# Reading the interface between a helical minibinder and a bacterial ferritin

A phenylalanine on a helix near the C-terminus is the landmark of this site on a Planctomycetota ferritin. Around it lie aliphatic side chains, several acidic residues and a loop containing isoleucine and proline.

Target sequence: MIEKKIEKAINKQINHELTAAYSYMAMAAYFAEISLDGFATFMHKQREEETQHANRLYQYLLDRDGKVDLPPISSPKMQFNGVKDVFDTALALEQNNTAAINHVYQVAAQHKDYATLSALQWFLDEQVEEEKSMRDMLEIVKFAGGDKGAILVLNQQIAKGAIPGVQGGGLDGGGGGGA

Starting binder: SREETHRLLVRILRNLQRNLRRVRRMYADTKRDHGKDADGQKAMKYLKRKAKDFKAQIAAMKRLVRAFLKDLKEKGEISAATAADTESAIAEIN

Computed backbone of the complex, before any changes:
């Protein structure tokens, strides 16, 4: 049986993961609108990953006989000032999610819920890799700057999975391997 | 690390040059062997377009690699050996 405060924290985290997925969908839409389909595809992969994070927590909560509670998902930022601004926003999004996961971990630790601490280890590892991936992408995009030619090459390379980083930590089975 | 990111960008540049050399070779072979038939001429037109695209991509990646290299050198974040390797690669790539 899972403690009610941990149940509440996990439900809030499911909401955070779905909010992140919705935000990545908005970023993908922006890239599609400006004809950067490689970057759009990358953001859709991030959207899928965040959806899987939500699903993983959802199933864990049910496995612990917890009750799922799905509050509203906040509207995402829809307007961006170029490619760098999208990646600035994506990095901030991942940093906020790391903080949210750390809070769930703290609540579980306070209640000595070792099963939840074990389940959260995967998410802690994922966030380290997600932040690194976004930092690496932001760095490259920063130096491309306003060079449209460089942005177009990067757009083609990311579509091919040729710009590694710690892409999709744990979900990299879909990165570049495509079927 | 920033040096690893730099090496990635140089690798992309070298891969583009390899692709350009391949396309140029295919164009020359097609011209020699099939330059006067309709299928050969269609292939040559396609390969000429691909070569133009790779040249543009190489020029753009040279600019990006140079910008990144300049910053690494100014901040002391790249070895002299790696910086020299980068300058050599840029000089060899057409």
């Amino acid at each position: 049986m899972i403690e009610k405060k941990i149940e509440k924290a996990i439900n809030k985290q499911i909401n955070h993961e779905l909010t992140a997925a919705y935000s990545y969908m908005a970023m993908a839409a922006y890239f599609a609108e400006i004809s950067l389909d490689g970057f759009a595809t990358f953001m859709h992969k991030q959207r899928e990953e965040e959806t899987q994070h939500a699903n993983r927590l959802y199933q864990y909560l049910l496995d612990r006989d917890g009750k799922v509670d799905l509050p509203p998902i906040s509207s995402p930022k829809m307007q961006f000032n170029g490619v760098k601004d999208v990646f600035d926003t994506a990095l901030a999004l991942e940093q906020n999610n790391t903080a949210a996961i750390n809070h769930v971990y703290q609540v579980a630790a306070q209640h000595k819920d070792y099963a939840t601490l074990s389940a959260l280890q995967w998410f802690l590892d994922e966030q380290v890799e997600e932040e690194k991936s976004m930092r690496d992408m932001l760095e490259i995009v920063k130096f491309a700057g306003g060079d449209k030619g460089a942005i177009l090459v990067l757009n083609q390379q990311i579509a091919k999975g040729a710009i590694p980083g710690v892409q999709g930590g744990g979900l990299d089975g879909g990165g570049g391997g495509g079927a | 690390s920033r040096e690893e990111t730099h090496r990635l960008l140089v690798r992309i540049l070298r891969n583009l040059q390899r692709n350009l050399r391949r396309v140029r070779r295919m164009y020359a072979d097609t011209k020699r062997d099939h330059g006067k038939d309709a299928d050969g001429q269609k292939a040559m037109k396609y390969l000429k377009r691909k070569a133009k695209d790779f040249k543009a991509q190489i020029a753009a990646m040279k600019r990006l690699v140079r910008a990144f290299l300049k910053d690494l050198k100014e901040k002391g974040e790249i070895s002299a050996a790696t910086a020299a390797d980068t300058e050599s690669a840029i000089a060899e790539i057409n």

All the structures and outcomes here are computational predictions, untested at the bench.

The binder started with two of its three helices on the target. Helix 1 lay along the target's Ile140, Gln157, Ile163 and Pro164, while helix 2 covered Phe143 and the stretch from Gly149 to Leu154. Each mutant was built from, and compared with, the best design so far.

## 1. Arg11→Thr and Ile12→Tyr

This mutant's predicted grip on the target was far looser than before. In helix 1 of the binder, Ile12 had rested against the target's Gln157 and Ile163, while Arg11 only grazed Pro164. No reliable bound arrangement emerged. A tyrosine ring may have been too large for the isoleucine's space, although Thr11 could also have contributed.

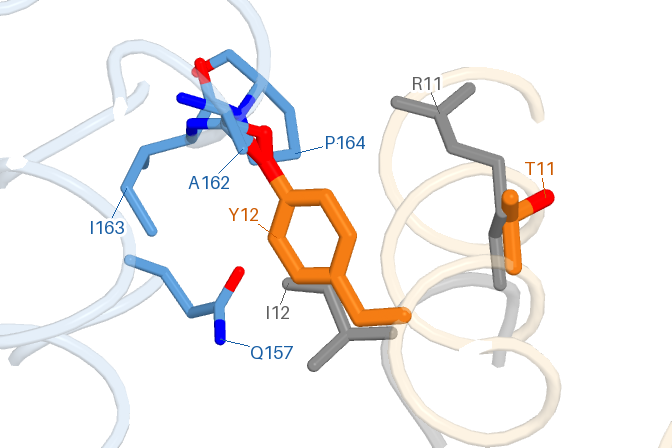
Ile12→Tyr and Arg11→Thr near Gln157, Ile163 and Pro164, with old side chains in gray, new ones in orange and target residues in blue. The close-ups each come from a single predicted structure, whose polar contacts are dashed; only those that persist from model to model count as bonds in the text.

## 2. Leu8→Met and Glu92→Ser

The prediction for this pair was essentially no change in binding. The binder shifted, but Met8 lay against the target's Ile163 and Pro164 just as leucine had, consistent with one flexible hydrophobic side chain standing in for another. Position 92, in helix 3, had no lasting contact either way. Neither substitution was kept.

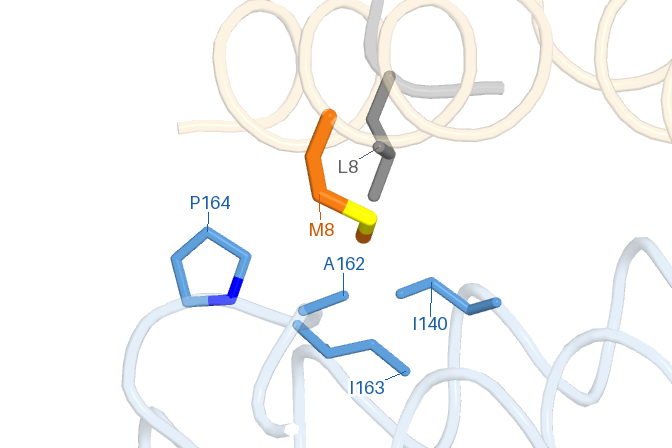
Leu8→Met beside the target's Ile140, Ala162, Ile163 and Pro164.

## 3. Ala67→Val and Phe68→Trp

With these helix 2 substitutions, predicted binding deteriorated. Val67 leaned on the target's Phe143, which alanine had only brushed, and Trp68 retained the phenylalanine's contacts with Glu139 and Phe143. The contacts alone did not explain the loss. The binder also moved, so the added bulk may have pushed it into a poorer fit.

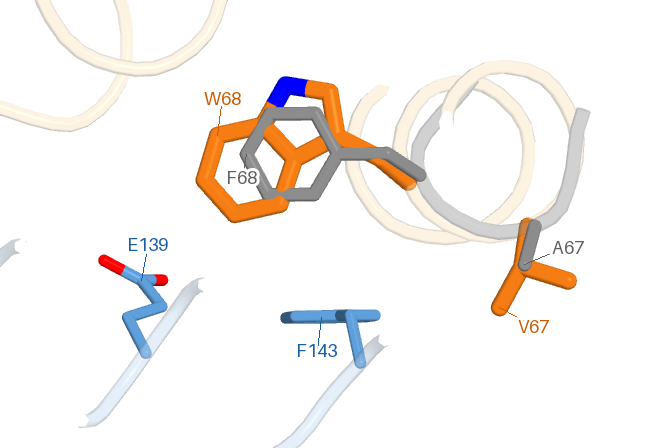
Phe68→Trp and Ala67→Val beside the target's Glu139 and Phe143.

## 4. Leu8→Ile and Ile12→Asp

The modelled grip of this mutant was much weaker, and its position on the target was uncertain. Both original side chains had touched the target's Ile163. Aspartate was the likelier culprit, since burying a carboxylate against hydrocarbon costs it its water without supplying a partner. The altered branching at position 8 was not tested separately.

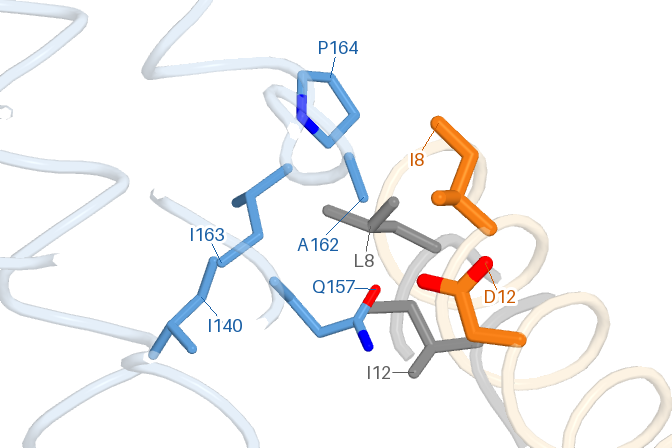
Leu8→Ile and Ile12→Asp near the target's Gln157, Ile163 and Pro164.

## 5. Ile12→Thr and Leu16→Ala

This pair gave a far worse predicted binder, with no dependable docking. Threonine kept isoleucine's branching but offered a smaller, more polar surface to the target's Gln157 and Ile163. Leu16 had only skimmed Val153 and Gln157. Shrinking both residues, a helical turn apart, plausibly removed too much hydrophobic surface from helix 1.

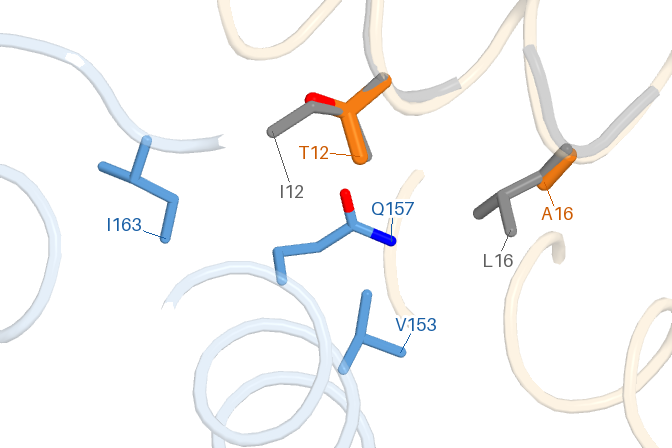
Ile12→Thr and Leu16→Ala overlaid on the earlier complex, beside the target's Val153, Gln157 and Ile163.

## 6. Arg2→Met and Arg63→Lys

Binding was expected to fall sharply for this mutant. The binder's Arg2 had formed a salt bridge with the target's Glu139, and Arg63 another with Asp147. Methionine removed one charge, while lysine kept the other with less reach and fewer hydrogen-bond donors. Either could explain why no convincing complex formed.

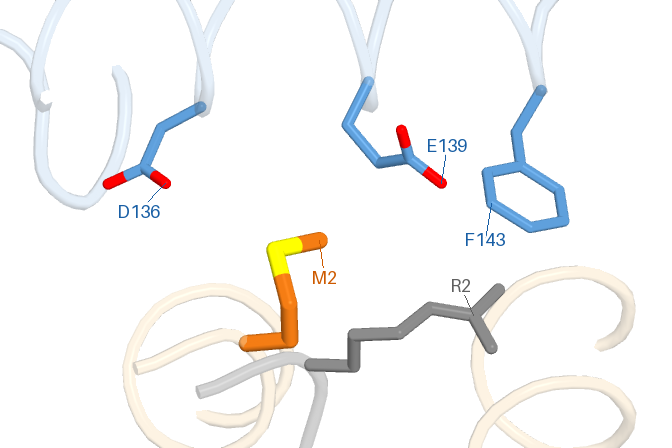
Arg2→Met near the target's Asp136, Glu139 and Phe143.

## 7. Arg2→Asp and Gln57→Tyr

The computed hold on the target was far looser here, leaving the binder's placement unresolved. Asp2 put a negative charge where arginine had paired with the target's Glu139. In helix 2, Gln57 had lain against Val153, where a rigid ring may have fitted poorly. Repulsion and crowding were both plausible.

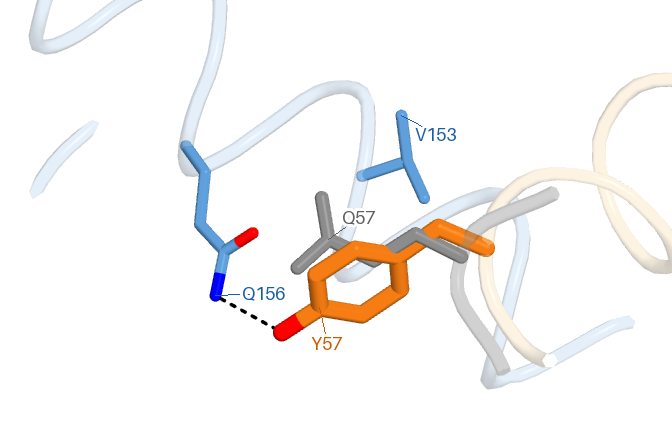
Gln57→Tyr beside the target's Val153 and Gln156.

## 8. Leu64→Phe and Ala67→Gly

These substitutions made a much poorer binder in the prediction, with no trustworthy bound structure. Leu64 had nestled among the target's Phe143, Ala144 and Leu154, a hollow that may not accommodate a broad, flat ring. Glycine also removed the methyl group that had grazed Phe143, and it tends to destabilize helices.

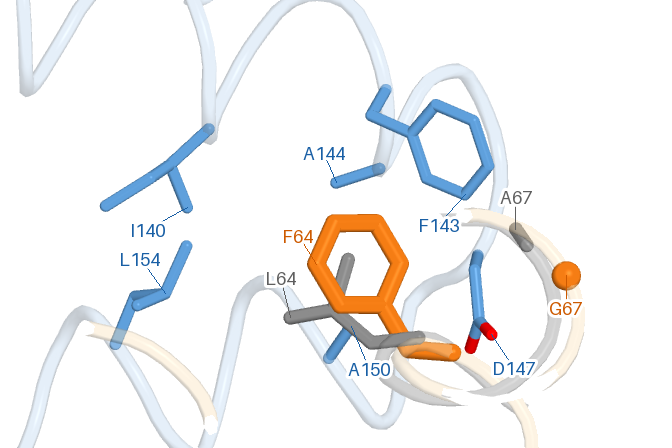
Leu64→Phe and Ala67→Gly near the target's Phe143, Ala144 and Leu154.

## 9. Arg2→Glu and Leu8→Gly

For this mutant, predicted binding deteriorated severely, and no clear docking remained. Glu2 replaced the partner of the target's Glu139 with a like charge, while Gly8 left no side chain to cover Ile163 and Pro164. Helix 1 probably lost electrostatic and hydrophobic support together.

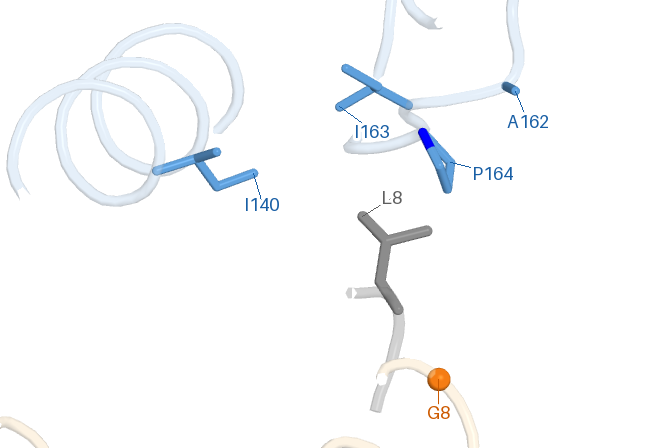
Leu8→Gly overlaid on the earlier complex, beside the target's Ile140, Ile163 and Pro164.

## 10. Arg2→Leu and Leu64→Phe

The modelled grip was again far looser, without a credible complex. Leucine at position 2 could not form the salt bridge to the target's Glu139. Phe64 had now fared badly with different partners, which strengthened the suspicion that the space beside Phe143 and Leu154 suited leucine better, without isolating that effect.

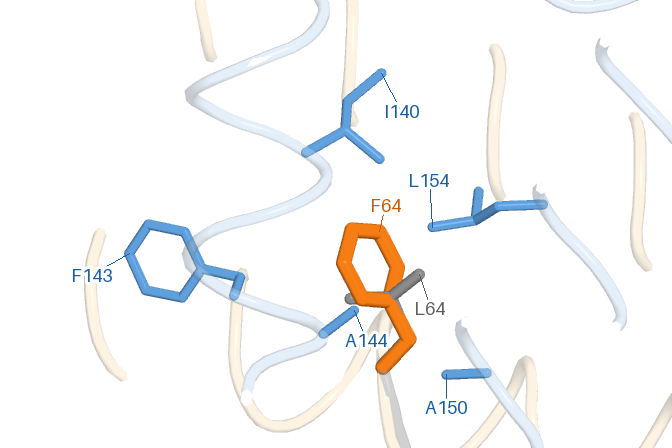
Leu64→Phe overlaid on the earlier complex, among the target's Phe143, Ala144 and Leu154.

## 11. Arg2→His and Asp71→Glu

This pair yielded a far weaker predicted binder that could not be placed reliably. Histidine, short and mostly neutral, was probably a poor substitute for arginine opposite the target's Glu139. Asp71, in helix 2, had rested against Phe143, and glutamate preserved its charge but lengthened it. That change looked milder, though it could not be cleared.

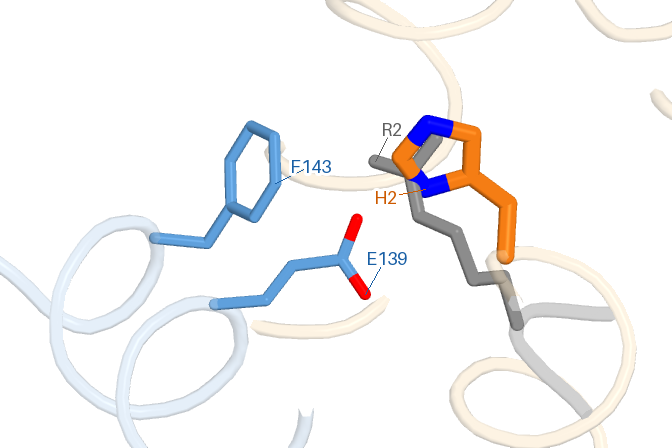
Arg2→His beside the target's Glu139 and Phe143.

## 12. Leu16→Val and Leu64→Trp

Binding was predicted to drop steeply, and the model found no settled arrangement. Tryptophan brought a still larger ring to the space among the target's Phe143, Ala144 and Leu154, fitting the idea of a size limit. Valine, a weaker helix former than leucine, may have added to the damage near Val153 and Gln157.

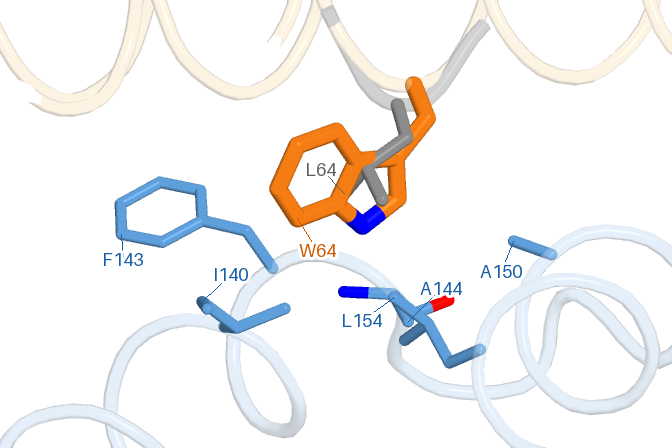
Leu64→Trp overlaid on the earlier complex, among the target's Phe143, Ala144 and Leu154.

## 13. Thr5→Val and Leu8→Tyr

This mutant's predicted grip was tighter than before. Val5 kept threonine's contact with the target's Ile140 and added Asp136. Tyr8 retained Ile163 and Pro164, reached Ile140 and Ala162, and hydrogen-bonded to the Ala162 backbone. Its ring apparently spanned the gap between helix and loop while satisfying its hydroxyl, though the credit belonged to the pair.

The binder also shifted. The backbone of its Ser1 hydrogen-bonded to the target's Asp136, and its Ala60 gained contact with Ala150, while Glu4 came unfavorably close to the like-charged Asp136. Both substitutions were carried forward.

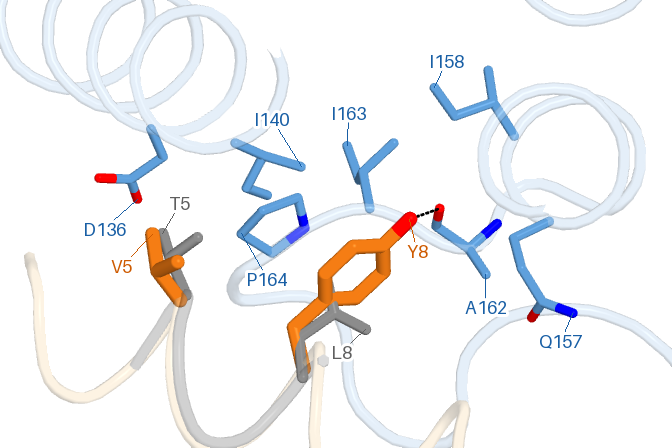
Leu8→Tyr and Thr5→Val, with the binders superimposed, beside the target's Asp136, Ile140, Ala162, Ile163 and Pro164.

## 14. His34→Lys and Ile90→Leu

Added to Val5 and Tyr8, this pair gave a better predicted binder. Neither position 34 in helix 1 nor position 90 in helix 3 made lasting contact with the target, before or after, so the interface offered no explanation. Lysine and leucine both favor helices and may have steadied the fold. Both were kept.

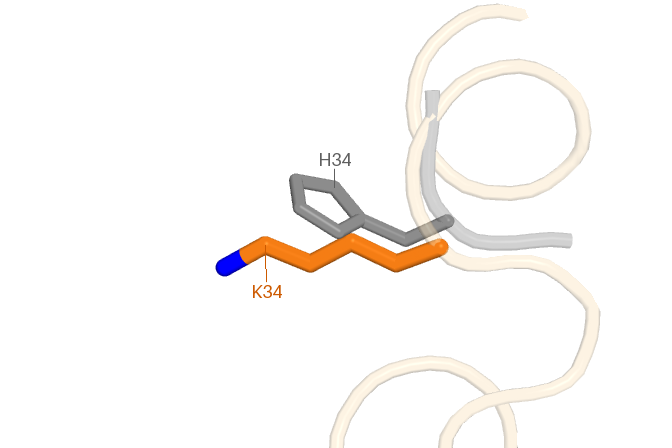
His34→Lys, with no target residue near enough to be drawn.

## 15. Gln57→Ile and Ala60→Met

For this mutant, expected binding deteriorated badly, and no dependable complex was found. The binder's Ala60 had sat against the target's Gly149 and Ala150, where close approach of the helices probably left little room for methionine. Ile57 also replaced a flexible polar residue beside Val153 with a branched hydrophobic one. Neither was kept.

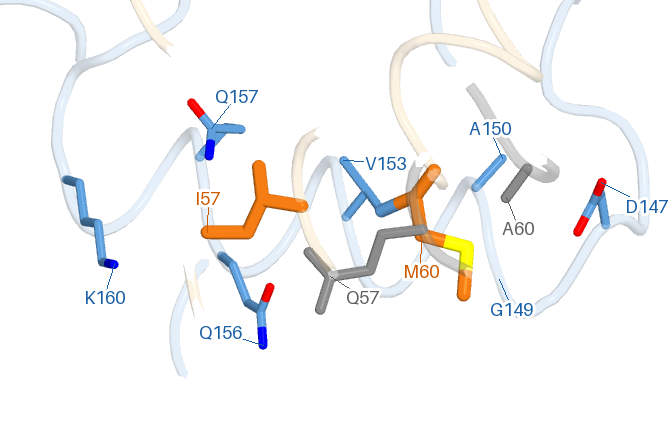
Ala60→Met and Gln57→Ile near the target's Gly149, Ala150 and Val153.

## The resulting design

The best design overall was mutant 14, carrying Thr5→Val, Leu8→Tyr, His34→Lys and Ile90→Leu. It was predicted to bind better than the starting design, with a confidently modelled interface. In that complex, the binder's Glu4 formed a salt bridge with the target's Lys132 while remaining near Asp136.

Final binder: SREEVHRYLVRILRNLQRNLRRVRRMYADTKRDKGKDADGQKAMKYLKRKAKDFKAQIAAMKRLVRAFLKDLKEKGEISAATAADTESALAEIN

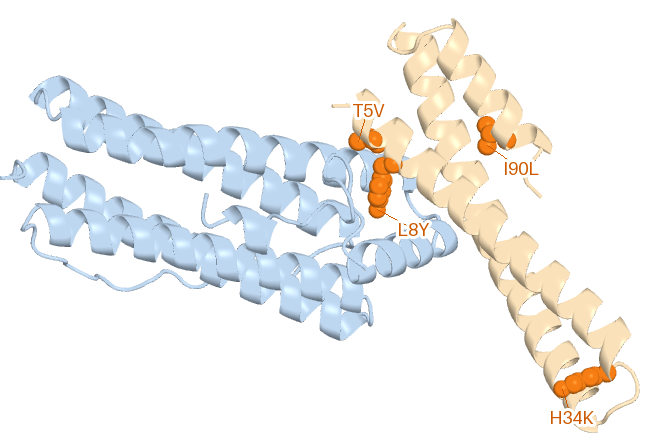
The whole final complex, with the target in pale blue, the binder in pale orange and the substituted side chains as orange spheres.

## What this target wants from a binder

Because substitutions came in pairs, the preferences at individual positions are inferences.

On binder helix 1, the predictions favor valine at 5 and tyrosine at 8, which join Leu9 around the target's Ile140, with the tyrosine also hydrogen-bonding to the loop backbone. Position 12 appears to suit a medium-sized aliphatic residue beside Gln157. Arginine at 2 is favored opposite Glu139, since every mutant lacking it fared far worse.

On helix 2, they favor keeping the existing fit: a small Ala60 against the target's Gly149 and Ala150, Gln57 and Met61 on Val153, and Arg63 paired with Asp147. Leu64 fills the space beside Phe143, Ala144 and Leu154, with Phe68 and Asp71 also resting on Phe143.

The predictions argue against aromatic rings at 64, extra bulk at 60 or at 67 and 68 together, polar or oversized residues at 12, glycine at 8, and loss of the positive charge at 2.